Client: The target is an aminoglycoside acetyltransferase from the Terrabacteria group.

Target sequence: MDIRRAQPDDFPYLKPMLLDMGFVDHPAALETRFAHFCADPFHHLFVALRAEERLGYAAVHDYGPHLRSGDRHRTAKLDDLYTRPDARRQGVGRALMRGVEAWAQTAPVRYVFWYANQREAGPAYRAMGYAAQPSGQEGYDFFEIDLGNPDLRLPHALRGS

Starting binder: SDNMTPAEEREAREQFRLAFGVYNRLDKAFRRGELTPELAREVEALIQETERWLAKFPDAIQGMAAAYMLRQLERMRAVLNS

Predicted structure:
Amino acid sequence: MDIRRAQPDDFPYLKPMLLDMGFVDHPAALETRFAHFCADPFHHLFVALRAEERLGYAAVHDYGPHLRSGDRHRTAKLDDLYTRPDARRQGVGRALMRGVEAWAQTAPVRYVFWYANQREAGPAYRAMGYAAQPSGQEGYDFFEIDLGNPDLRLPHALRGS
Amino acid sequence: SDNMTPAEEREAREQFRLAFGVYNRLDKAFRRGELTPELAREVEALIQETERWLAKFPDAIQGMAAAYMLRQLERMRAVLNS
Repeated sequence: MDIRRAQPDDFPYLKPMLLDMGFVDHPAALETRFAHFCADPFHHLFVALRAEERLGYAAVHDYGPHLRSGDRHRTAKLDDLYTRPDARRQGVGRALMRGVEAWAQTAPVRYVFWYANQREAGPAYRAMGYAAQPSGQEGYDFFEIDLGNPDLRLPHALRGS
Repeated sequence: SDNMTPAEEREAREQFRLAFGVYNRLDKAFRRGELTPELAREVEALIQETERWLAKFPDAIQGMAAAYMLRQLERMRAVLNS
């Protein structure tokens, strides 16, 4: 299973996934918006492939540097982690998270955070080794990769590279 | 090389985590079209809390993520008050 950056020509395969994730505003503009996100330096889209079959995607939003502190506390959010229903329970989500972790190790970010439902995606993140924290939101946990804190670093650590 | 103690840094990060979690819930309600007076009050309260937090920690511990959240909340407020 291969993880790579999404490209505009992935759109026909990812469109059904984006629609299934929901909350799609102005769907007539979705293809153009997808292409812009593929090129944007503050958005990072990853696609999971088996041969030429697209099995899922991850979307990361890097909020950029602060004028005064630069990259010291630069933060990104994992906005989406999606696996096709017929490809679930095959390690696609885990492989996508390894891709996000590999990106984070080489990016100027200090933190990557996300929220997950305690009954659905949350158990999967905990099984990957991510530590759940209180979220301020009932039924959801907070998760974080802190690249400056060894205790909150990558659960499947990119050690030895 | 910043003006924050480790305790202040932990406090700022915890406040960001909790505030962004509330924001995530309000954003979902907003996107579902649940444009109620209660949502408007919660959006306003979170704007004020975020502004107080940014004033307390002027180096914006979570970088531009807090600024992004505040900008989105202000857009929600504009719609809810229209």

Consultant: The structures are modeled rather than measured, so every effect on binding is a prediction too.

Client: What does Gly21Glu do? In the binder's first helix, this glycine's backbone hydrogen-bonds to target Tyr115.

Consultant: Predicted affinity falls sharply, so the starting design stays as the reference. The variant cannot be placed reliably on the target. Glycine probably allows a close approach that leaves no room for glutamate.

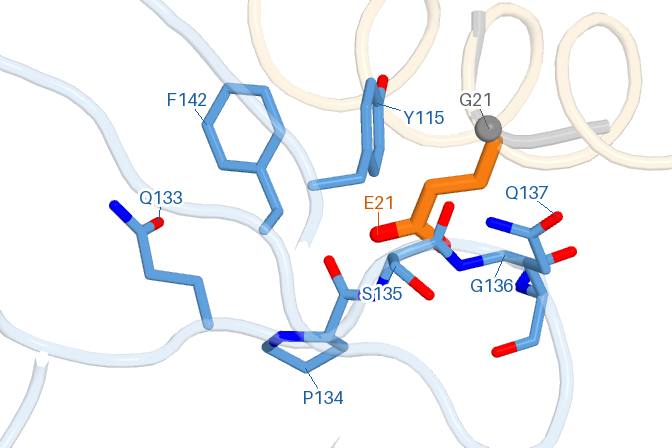
Gly21Glu overlaid on the reference pose, with the old residue gray, the new orange, and target residues, including Tyr115 and Gln137, blue. Throughout, dashed lines are the polar contacts of just the one model drawn; the text goes by what most predictions agree on, which may be fewer bonds.

Client: And Ala29Lys, where the alanine makes no lasting target contact?

Consultant: It comes out far ahead in the prediction and becomes the reference. Lysine makes no lasting contact either, and binder Arg13 loses its salt bridge to target Asp146. The contacts don't explain the gain.

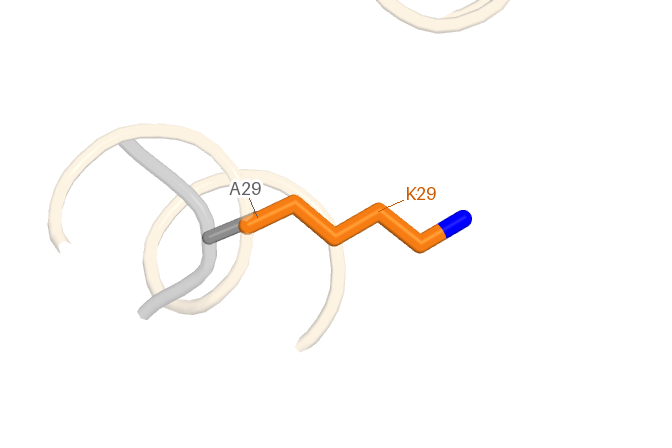
Ala29Lys, with no target residue near enough to show.

Client: What about Arg17Thr? The arginine lies against target Gln133, Pro134 and Phe142. It hydrogen-bonds to Gln133 and the Pro134 backbone, and through its own backbone to Tyr115.

Consultant: This variant ranks far worse, and its binding arrangement is uncertain. Short, branched threonine presumably cannot reach across that patch, so Arg17 stays.

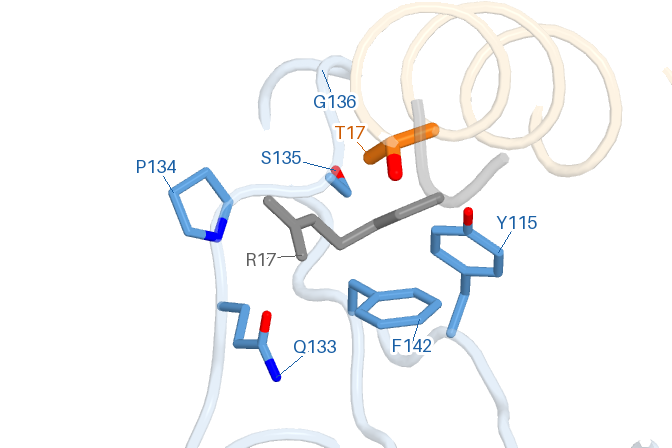
Arg17Thr beside target Tyr115, Gln133, Pro134 and Phe142.

Client: Binder Arg31 rests on target Phe23. How does Arg31Gln fare?

Consultant: Predicted binding is reduced, and the arginine is kept. Glutamine lets go of Phe23. Elsewhere, binder Ile61 gains a backbone hydrogen bond to target His73, while binder Glu9 loses its bond to target Tyr111. Arginine's length and flat, charged tip may suit the aromatic ring better.

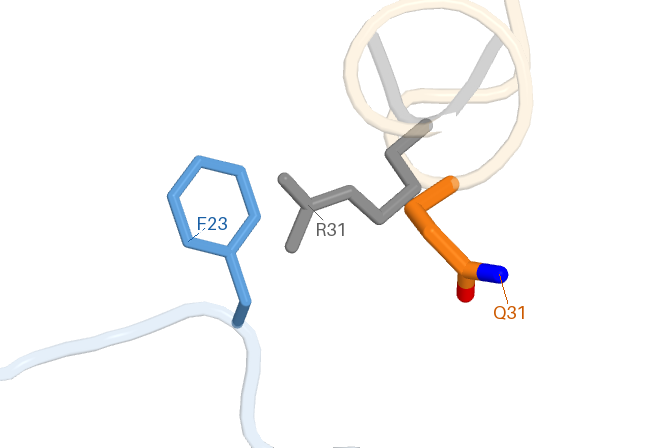
Arg31Gln near target Phe23.

Client: And Tyr68His, in the third helix, where tyrosine sits against target His61 and Tyr63?

Consultant: It is predicted to weaken binding greatly and is dropped. No dependable pose emerges. The smaller, more polar histidine ring likely covers those aromatic residues less well.

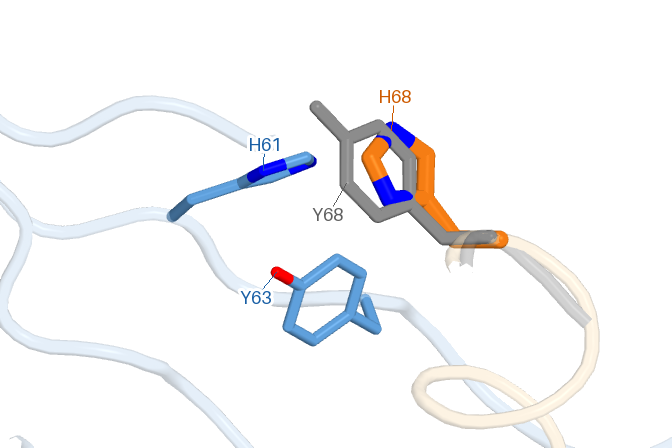
Tyr68His with target His61 and Tyr63.

Client: Binder Glu9 forms a salt bridge with target Arg110 and a hydrogen bond with Tyr111. What happens with Glu9Trp?

Consultant: It lands far behind in the prediction, so glutamate remains. Tryptophan trades those bonds for contact with target His73. Binder Gln62 picks up target His66 and Ser69, while binder Arg17 loses its packing against Pro134. The new contacts apparently cannot make up for the lost ones.

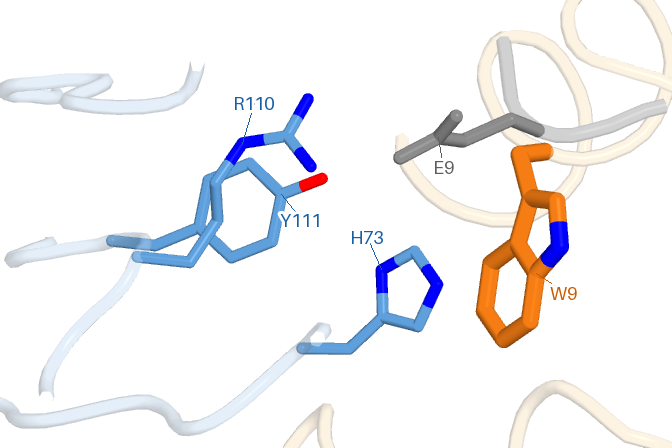
Glu9Trp among target His73, Arg110 and Tyr111.

Client: How about Arg25Glu? The arginine leans on target Gln137 and bonds to it through the binder backbone.

Consultant: Predicted affinity drops steeply, with no trustworthy placement, and the reference stands. One possible cause is repulsion between the new negative charge and nearby target Glu138.

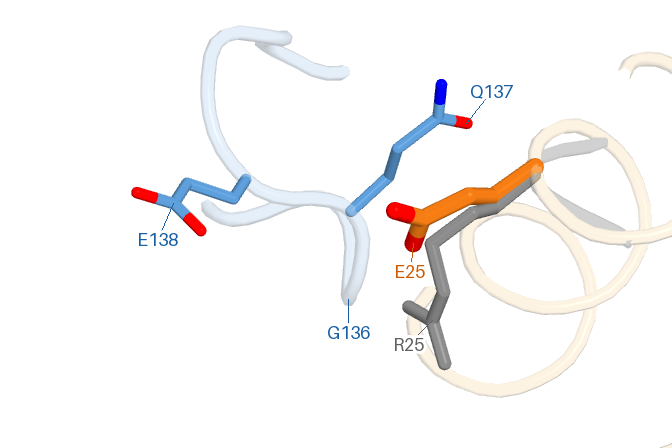
Arg25Glu overlaid on the reference pose, by target Gly136, Gln137 and Glu138.

Client: And Ala65Lys, where the alanine touches target Tyr63?

Consultant: That ranks much worse and is set aside. The modeled complex is too uncertain to read, but a long, charged side chain probably crowds a spot that fits a methyl group.

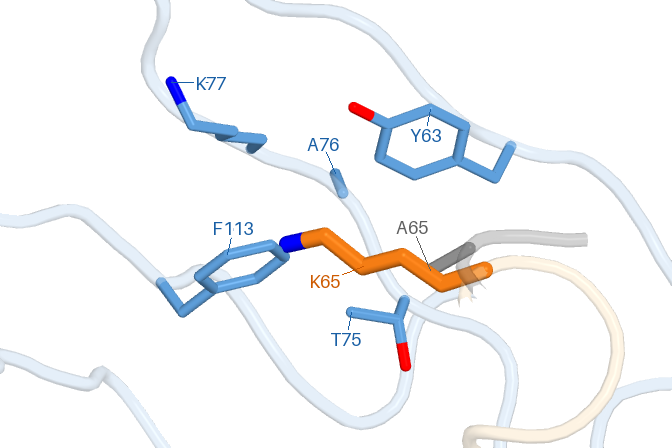
Ala65Lys overlaid on the reference pose, near target Tyr63, Thr75 and Lys77.

Client: Binder Val22 only grazes target Ser135 and Gly136. What does Val22Ile give?

Consultant: Predicted binding is essentially unchanged, so valine stays. Isoleucine reaches target Gln137, but binder Arg17 loses its packing against target Pro134. The two effects may cancel.

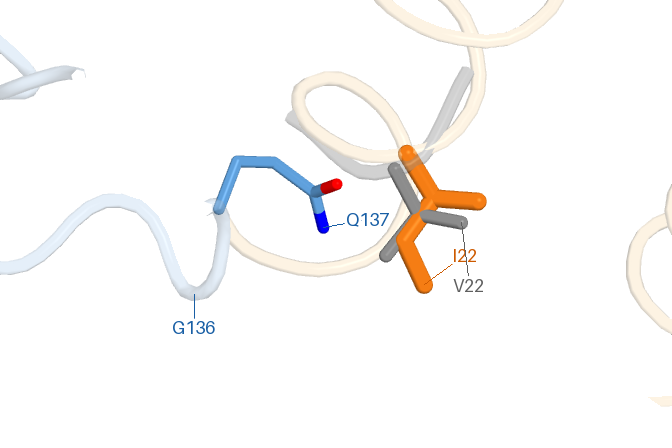
Val22Ile next to target Gly136 and Gln137.

Client: What of Arg25Gly, at the arginine that contacts target Gln137?

Consultant: Predicted affinity rises, and this becomes the reference, with Lys29 retained. Glycine only brushes Gln137, while binder Val22 now settles against target Gly136. Removing the side chain may let that loop sit closer. It also suggests that the trouble with Arg25Glu comes from adding glutamate rather than losing arginine.

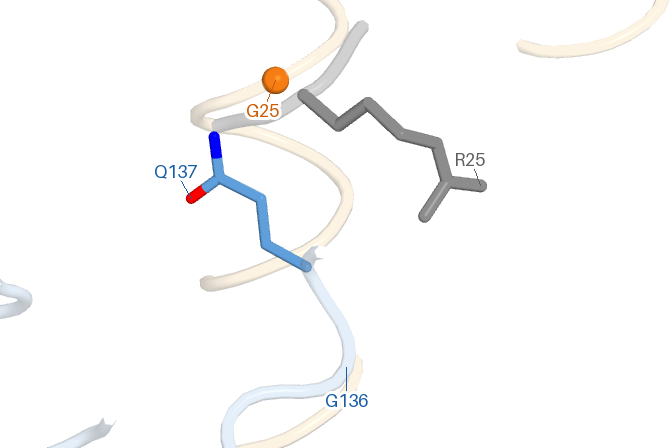
Arg25Gly alongside target Gly136 and Gln137.

Client: And Asn24Asp? The asparagine has only marginal contact with target Tyr115 and Gln137.

Consultant: It is predicted to strengthen binding and joins Lys29 and Gly25 in the reference. Aspartate presses against Tyr115 and hydrogen-bonds to Gln137. Binder Lys28 and the Gly21 backbone also gain bonds to Gln137, and Lys28 packs against target Tyr140, though binder Glu9 loses its bond to target Tyr111. The carboxylate, a good hydrogen-bond acceptor, may organize this polar network.

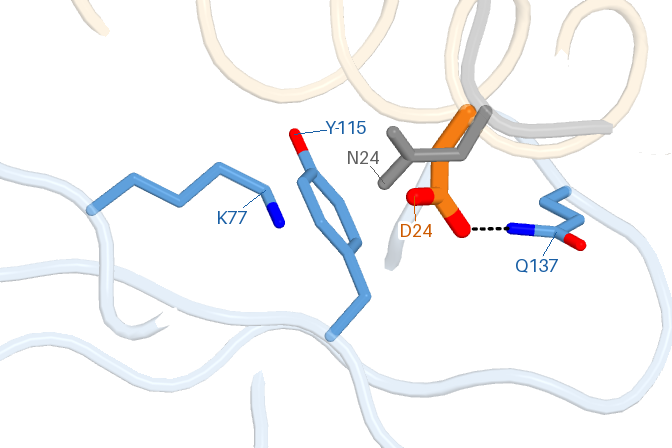
Asn24Asp with target Lys77, Tyr115 and Gln137.

Client: Binder Phe16 lies on target Phe113. How does Phe16Ile compare?

Consultant: Predicted binding is greatly reduced, so phenylalanine is retained. Isoleucine holds no consistent target contact, although binder Glu9 now meets target His73. The aromatic ring's reach and broad face seem to matter here.

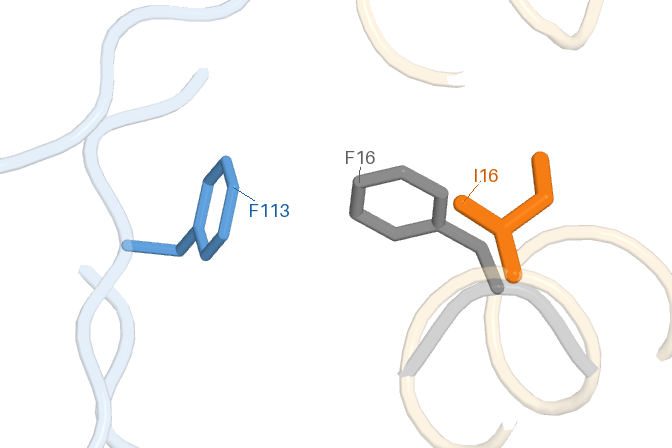
Phe16Ile opposite target Phe113.

Client: What about Gln48Glu, at a second-helix position without persistent target contact?

Consultant: It ranks about level and is not carried forward. Glutamate also stays off the target, which probably explains the indifference.

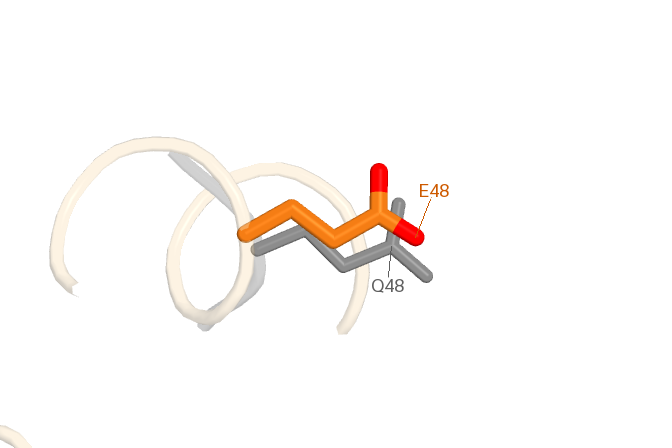
Gln48Glu, with no target residue within drawing range.

Client: And Lys56Arg? That lysine, on the same helix, has no regular partner on the target.

Consultant: Predicted affinity hardly moves, and the reference holds. Arginine finds no partner either, and it preserves the charge. A salt bridge appears between binder Glu9 and target Arg72, without evident benefit.

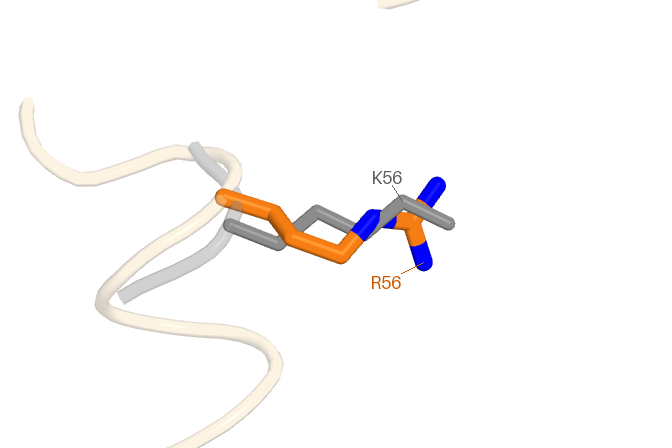
Lys56Arg, with no target residue close enough to appear.

Client: The backbone of binder Gly21 now bonds to target Tyr115 and Gln137. What does Gly21Lys do?

Consultant: It comes out far behind in the prediction, without a credible pose, so glycine stays. Since glutamate and lysine both fare badly here despite opposite charges, bulk is the likelier problem.

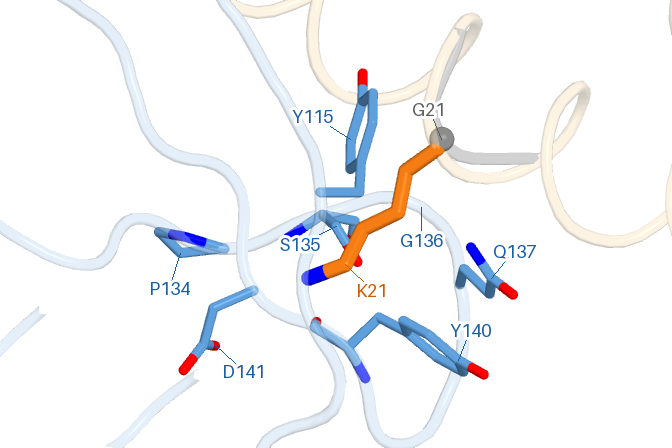
Gly21Lys overlaid on the reference pose, amid target Tyr115, Gln137 and Tyr140.

Client: Which design is best overall?

Consultant: Asn24Asp/Arg25Gly/Ala29Lys, which ranks far better than the start and has a confidently modeled interface.

Its sequence: SDNMTPAEEREAREQFRLAFGVYDGLDKKFRRGELTPELAREVEALIQETERWLAKFPDAIQGMAAAYMLRQLERMRAVLNS

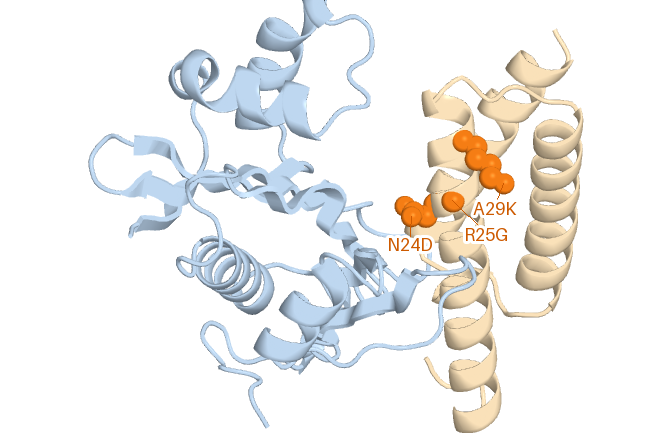
The final complex, with the target pale blue, the binder pale orange and the changed side chains as orange spheres.

Client: So what does this target want from a binder?

Consultant: The predictions favor a first helix lying close along the target's Gln133 to Gln137 loop. That means glycine at binder position 21, glycine rather than arginine or glutamate at 25, and aspartate at 24 to bond with target Gln137.

They also favor aromatic packing, with binder Phe16 on target Phe113 and binder Tyr68 on target His61 and Tyr63. Binder Phe20 likewise meets target Phe113 and Tyr115, though no variant tests it. Long arginines are preferred at 17 and 31, glutamate over tryptophan at 9, and a small residue at 65. Lysine at 29 helps for reasons the contacts leave open.

The predictions argue against long, charged side chains at 21 or 65, negative charge at 25, and shorter replacements at 16, 17, 31 or 68.